# A minibinder for a GatB/YqeY domain-containing protein

The helical site on this GatB/YqeY domain-containing protein mixes leucine, alanine and tyrosine with charged side chains of both signs. A binder must cover the nonpolar patches while leaving nearby charges paired or in water.

Target: MDSELKLRIRDDTRTTMRARDKARLAILRLINAEIKQAEIDSRSELTDQGLHQVLVRMQKQRASSAAQYRDGGRNDLATQEEYEISVIQEFLPKQLTEVEVSDAVDQACKTLQADSMQHMGKVMGHLTQSLSGRADMAQVSKIVQARLSAN

Starting binder, 93 residues: DKDKDKKKKKDKENNKALKQVVKRLQRRVKFLQEEGGDPDFVKQLLKFVPAFLEFVKKKMKKGDNKEAKEILKELEEILKIVKKMEKKEKKDD

Here is the predicted structure of the unmutated complex.
């Protein structure tokens, strides 16, 4: 049985085709292609968590390209990337703010009784699972590291 | 030594981002070929690909990036394909 998120993406793609929204259709087709490739590579159908990982990767790639375009004075190219990010984000959970990430880190450290860098792996394992798809885990890692090395 | 390593890492990340854009363009072109060349998508690519090619050329003005040269070659191939689709569409009109 297909995941609920995969069905939602498929149904949105069909609706977009009927609406003849070509800009939206173009990014939705890339999303479907990335999902198909990821399922081929893993030799299994993706769960919702696996789908989140694909979408987060696509978002990160586009954010990196947009930053390059703005550094090079090509805001028009950056705007196209940011549009695609906005469509991708429709299928991700609501992204946490920096304050919400910091609060989640604090709570995880309290729950796991983590107060030093020796607990870094335990904290990150917990947060990777609890924050899946809602935060940039590289940013989370920096916040955890700062918290656990502050003494 | 550290300044050289920081520059090398930044260049590698920039090239990775550029390669990802090329891969996405190749995939979009493949979709268009399979669908017989939707005119609106062909027009969008004819605007985007030259703009991106110009952007990459400006990054290459230092003249020492082998990966950027490969990216330009791939972009020129993509542009040839898209122009071919536009010409084929005009014949059908």
């Amino acid at each position: 049985m297909d995941s609920e998120l995969k069905l939602r993406i498929r149904d949105d793609t069909r609706t977009t085709m009927r609406a003849r929204d070509k800009a939206r259709l173009a990014i939705l087709r890339l999303i479907n292609a990335e999902i198909k490739q990821a399922e081929i590579d893993s030799r299994s159908e993706l769960t919702d968590q696996g789908l989140h990982q694909v979408l987060v990767r696509m978002q990160k790639q586009r954010a990196s390209s947009a930053a390059q375009y703005r550094d090079g004075g090509r805001n028009d190219l950056a705007t196209q990337e940011e549009y695609e990010i906005s469509v991708i984000q429709e299928f991700l959970p609501k992204q946490l703010t920096e304050v919400e990430v910091s609060d989640a880190v604090d709570q995880a450290c309290k729950t796991l009784q983590a107060d030093s860098m020796q607990h870094m792996g335990k904290v990150m394992g917990h947060l990777t699972q609890s924050l899946s798809g809602r935060a940039d885990m590289a940013q989370v890692s920096k916040i955890v590291q700062a918290r656990l090395s502050a003494n | 030594d550290k300044d050289k390593d920081k520059k090398k890492k930044k260049d590698k990340e920039n090239n990775k981002a550029l390669k990802q854009v090329v891969k996405r363009l190749q995939r979009r072109v493949k979709f268009l070929q399979e669908e017989g060349g939707d005119p609106d998508f062909v027009k969008q690519l004819l605007k985007f690909v030259p703009a991106f090619l110009e952007f990459v050329k400006k990054k290459m003005k230092k003249g020492d990036n082998k990966e950027a040269k490969e990216i330009l070659k791939e972009l020129e191939e993509i542009l040839k394909i898209v122009k071919k689709m536009e010409k084929k569409e005009k014949k059908d009109d």

All structures and effects described here come from computation, not measurement. Each candidate is compared with the reference, the best design so far. Substitutions are always in the binder, and their contact partners are in the target.

## 1. D38N+D40E+F52Y

Binder Asp38 forms a salt bridge with target Lys22, Asp40 rests against that lysine, and Phe52 meets Tyr69. The candidate is predicted to bind far worse. No reliable pose emerges; the lost loop charge may contribute.

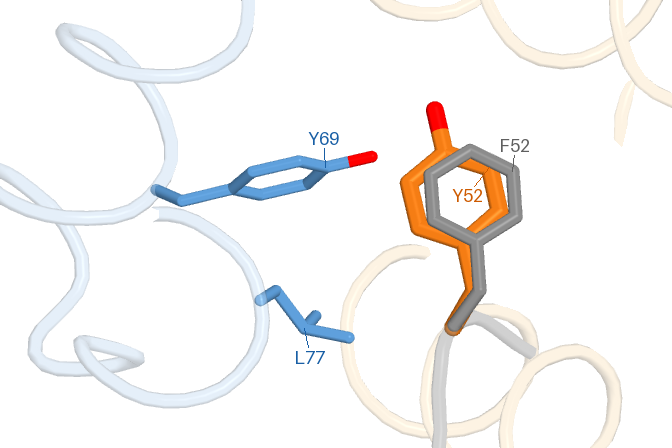
F52Y near Tyr69 and Leu77, with the old side chain gray, the new one orange and target residues blue. In every panel, a dashed line is a polar contact in that particular model; the text counts only contacts that most of the models share.

## 2. V21S+R28D+D38E

Binder Val21 grazes Ser65 and Tyr69, Arg28 touches Leu30 and pairs with Glu84, and Asp38 pairs with Lys22. Computed binding drops sharply. Placement is uncertain, but an aspartate facing target Glu84 could be repelled.

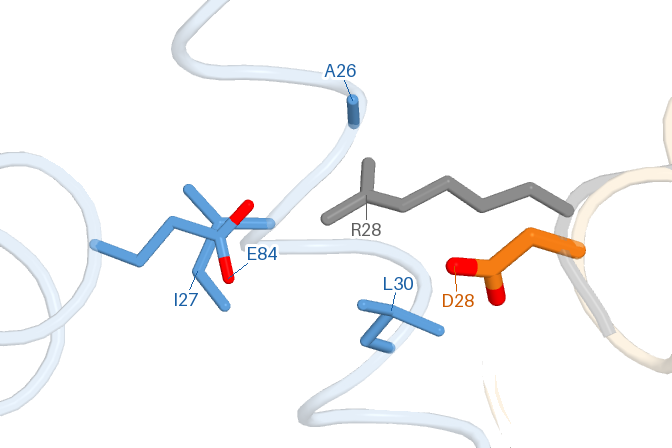
R28D on the reference pose, near target Ala26, Ile27, Leu30 and Glu84.

## 3. R28V+F31V+F48K

Binder Arg28 contacts Leu30 and Glu84, Phe31 covers Arg29 and Ala33, and Phe48 meets Leu77. The predicted loss is large. Val28 keeps Leu30, Val31 reaches only Ala33, and Lys48 pairs with Glu84. That salt bridge probably cannot replace the packing of two aromatic rings.

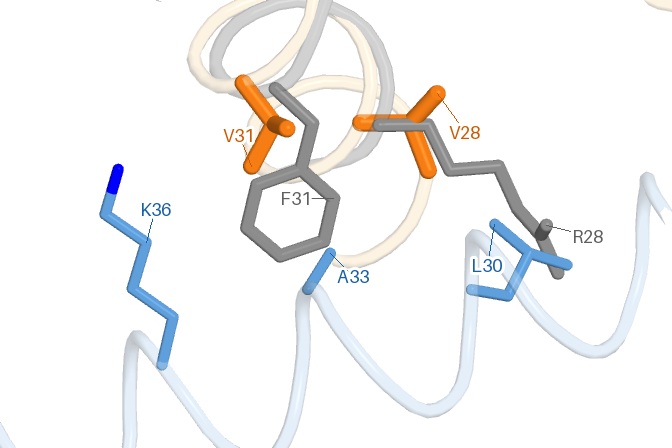
R28V+F31V on the candidate's pose, near target Leu30, Ala33 and Lys36.

## 4. R24K+A51Y

Binder Arg24 lies against Leu30 and Arg62 and pairs with Glu81, while Ala51 makes a backbone hydrogen bond with Arg74. This candidate comes out far behind in the prediction. Its pose is unresolved; lysine may poorly mimic arginine's broad charged tip, or tyrosine may crowd the target loop.

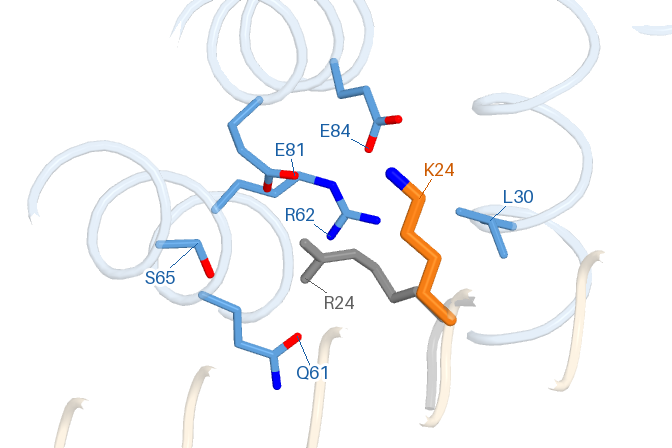
R24K on the reference pose, near target Leu30, Arg62, Glu81 and Glu84.

## 5. E13V+A51M

Binder Glu13 brushes Gln68, and Ala51 bonds to Arg74. The pair is predicted to be very harmful. Val13 still brushes Gln68, while Met51 keeps the backbone bond and adds Asp76 and Leu77. However, binder Asn14 and Gln20 lose hydrogen bonds to Gln68 and Gln61, suggesting that helix 1 shifts.

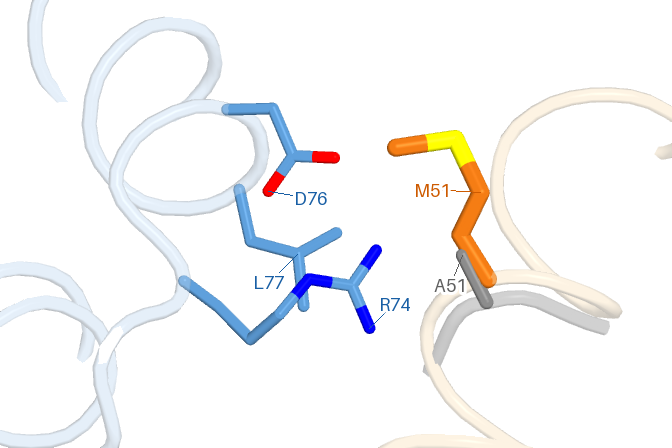
A51M beside target Arg74, Asp76 and Leu77.

## 6. L18F+E35Y

On binder helix 1, Leu18 skims Gln68 and Glu35 pairs with Arg29. Computed binding goes down steeply. No dependable pose results, though tyrosine's inability to form that salt bridge is a plausible cause.

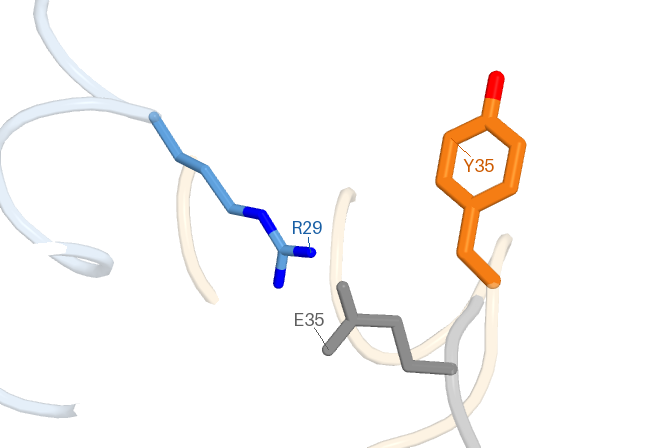
E35Y beside target Arg29.

## 7. F31N+E35L

Binder Phe31 and Glu35, a helical turn apart, both contact Arg29, and the ring also covers Ala33. A large predicted loss follows. The new contacts are uncertain; removing both ring and countercharge probably leaves target Arg29 poorly matched.

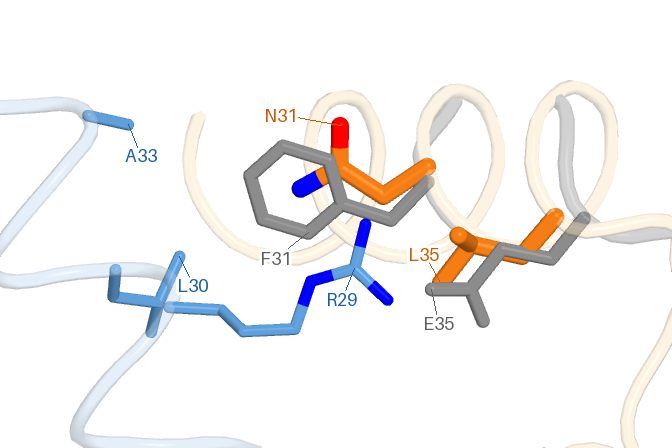
F31N+E35L on the reference pose, near target Arg29, Leu30 and Ala33.

## 8. A17Q+F31A+K59E

Binder Ala17 lightly touches Ser64, Ser65 and Gln68, Phe31 covers Arg29 and Ala33, and Lys59 grazes Gln68. The candidate is predicted to bind much worse. Gln17 settles against Ser64, but Ala31 and Glu59 hold no lasting contact, and binder Arg27 leaves Leu30. The missing ring is a likely contributor.

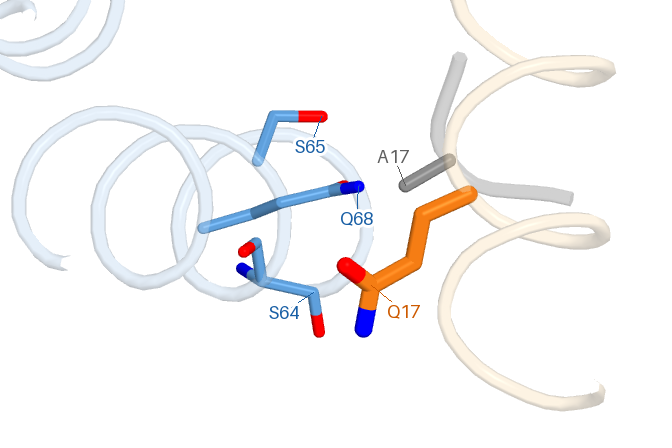
A17Q beside target Ser64, Ser65 and Gln68.

## 9. F31Y+D38P

Binder Phe31 sits on Arg29 and Ala33, and Asp38 pairs with Lys22. Together the substitutions are predicted to be strongly harmful. The binder has no clear placement. Proline removes a charge and may distort the loop, while tyrosine's hydroxyl could be costly to bury.

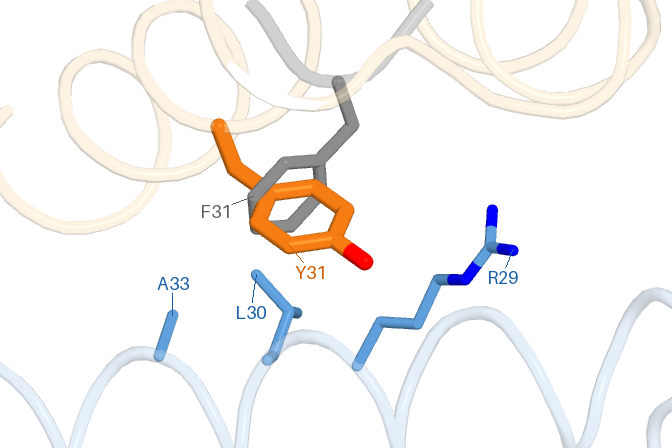
F31Y beside target Arg29, Leu30 and Ala33.

## 10. D40V+F55G

On binder helix 2, Asp40 touches Lys22 and Phe55 nestles among Gln68, Tyr69 and Arg74. Computed binding falls a long way. Although the pose is unreliable, glycine plausibly leaves a gap and loosens the helix.

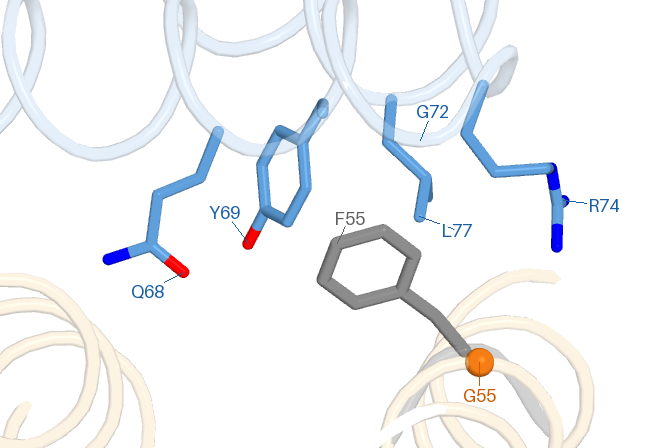
F55G on the reference pose, near target Gln68, Tyr69 and Arg74.

## 11. N14K+R28T+F31V

Binder Asn14 hydrogen-bonds to Gln68, Arg28 contacts Leu30 and Glu84, and Phe31 covers Arg29 and Ala33. The prediction puts this candidate far behind. Its contacts cannot be assigned. Suspicion falls on F31V, shared with candidate 3, but neither isolates it.

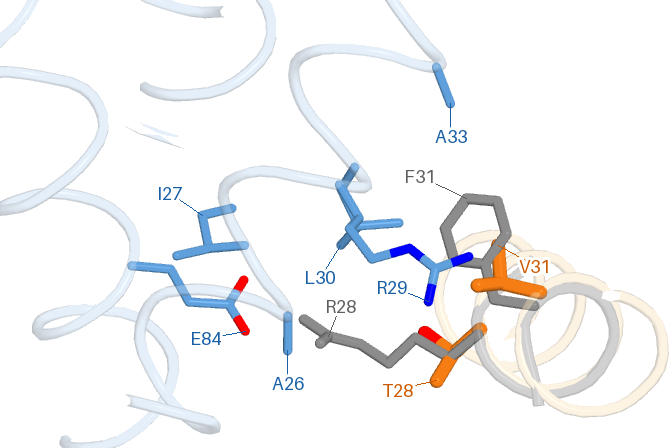
R28T+F31V on the reference pose, near target Arg29, Leu30, Ala33 and Glu84.

## 12. L18W+D38A

Binder Leu18 just reaches Gln68, and Asp38 pairs with Lys22. The result is a large predicted loss. Trp18 hydrogen-bonds to Gln68, but binder Asn14 loses its backbone bond there and Ala38 finds no stable partner. The new bond apparently fails to repay those losses.

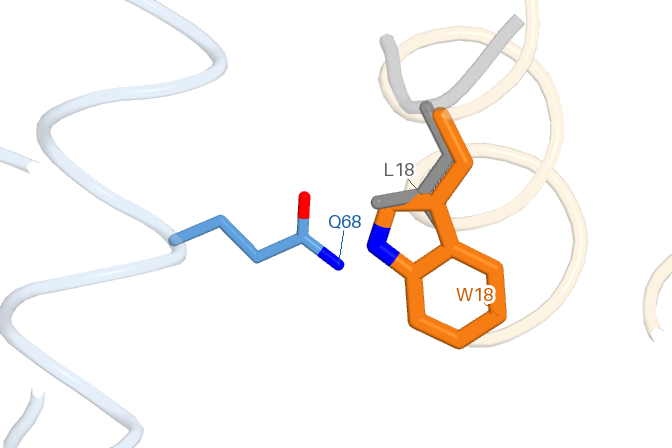
L18W beside target Gln68.

## 13. Q20E+R24Y

Binder Gln20 hydrogen-bonds to Gln61, and Arg24 contacts Leu30, Arg62 and Glu81. Predicted binding is far worse. No convincing pose forms, perhaps because target Glu81 loses its positive partner while another acid arrives nearby.

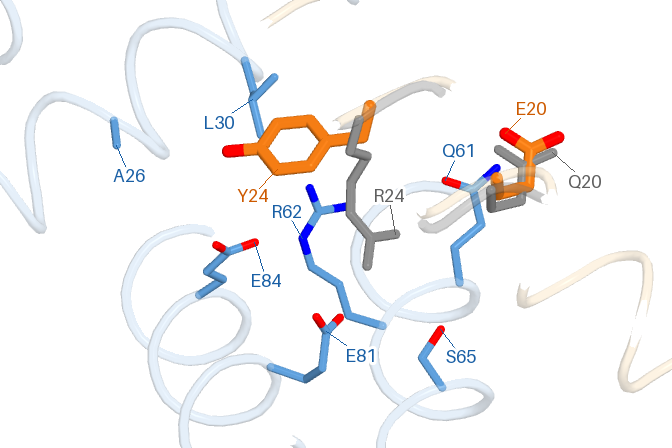
Q20E+R24Y on the reference pose, near target Gln61, Arg62, Glu81 and Glu84.

## 14. R24L+E35D+F55R

Binder Arg24 and Glu35 pair with Glu81 and Arg29 respectively, and Phe55 meets Gln68, Tyr69 and Arg74. Computed binding goes down heavily, so the starting design remains the reference. The geometry is uncertain, but leucine cannot form a salt bridge, and Arg55 may repel target Arg74.

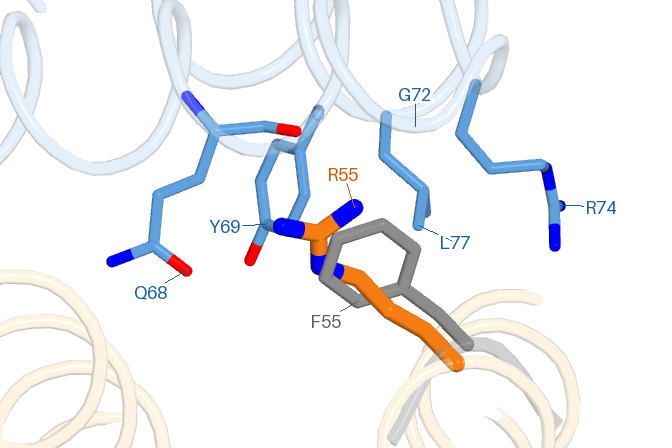
F55R on the reference pose, near target Gln68, Tyr69 and Arg74.

## 15. R27F+R28T+F41M

Binder Arg27 and Arg28 both touch Leu30 and pair with Glu34 and Glu84 respectively, with Arg28 also close to target Arg62. Binder Phe41 rests on Lys22 and Ala26. The candidate is predicted to bind better and becomes the reference.

Phe27 spreads across Ala33, Glu34 and Gln37, Thr28 keeps Leu30, and Met41 contacts Ala26 and Leu30. Elsewhere in the binder, Asp38 switches from Lys22 to Arg29, Phe48 gains Tyr69, and Arg24 reaches Gln61 as Gln20 leaves it. Broader nonpolar packing and less repulsion from target Arg62 may outweigh the lost salt bridges, though no single substitution can be credited.

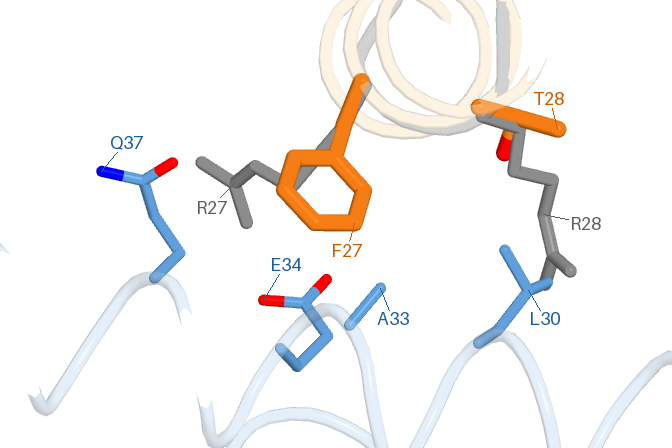
R27F+R28T on the candidate's pose, near target Leu30, Ala33, Glu34 and Gln37.

## 16. N14K+A51E

In the new reference, binder Asn14 hydrogen-bonds to Gln68, and Ala51 only grazes Arg74 and Leu77. Computed binding goes up, and both substitutions are kept.

Lys14 lies against Gln68 without the hydrogen bond, and Glu51 forms a salt bridge with Arg74. Binder Ala17 also meets Ser64, and Lys59 pairs with Asp71. Better charge matching around the target loop probably helps, although the two substitutions are not separated.

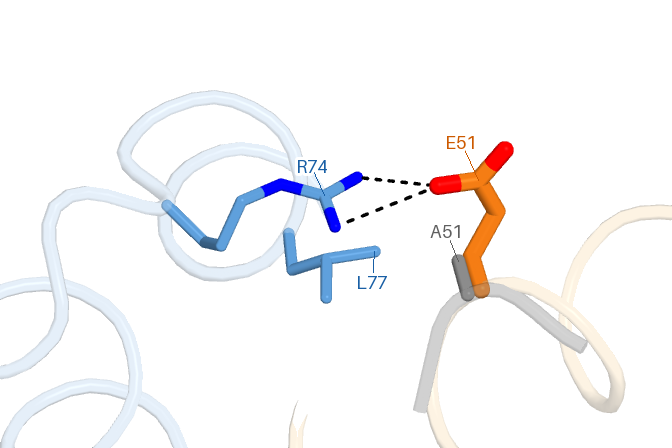
A51E beside target Arg74 and Leu77.

## The resulting design

Candidate 16 is the best overall. It carries N14K+R27F+R28T+F41M+A51E and is predicted to bind far better than the start, with a confidently modelled interface.

Final binder: DKDKDKKKKKDKEKNKALKQVVKRLQFTVKFLQEEGGDPDMVKQLLKFVPEFLEFVKKKMKKGDNKEAKEILKELEEILKIVKKMEKKEKKDD

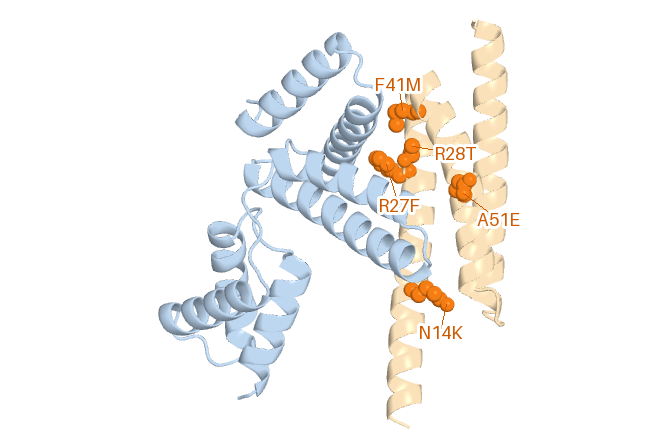
The final complex, with the target pale blue, the binder pale orange and side chains that differ from the start as orange spheres.

## What this target wants

On binder helix 1, the predictions favor aromatic rings at 27 and 31 around target Ala33, and a compact, neutral threonine at 28 against Leu30. On helix 2, they favor a flexible, nonpolar methionine at 41 over Ala26 and Leu30, and phenylalanines at 48, 52 and 55 around Tyr69.

Complementary charges surround this packing in the final model. Binder Arg24 pairs with Glu81 and Glu84, and Lys59 with Asp71. Binder acids at 35, 38, 40 and 51 meet Lys36, Arg29, Lys22 and Arg74 respectively.

The predictions disfavor every candidate that replaces binder Arg24, Phe31, Glu35, Asp38 or Phe55, even conservatively, although each carries other substitutions too. They also argue against gaining one new contact at the expense of these residues.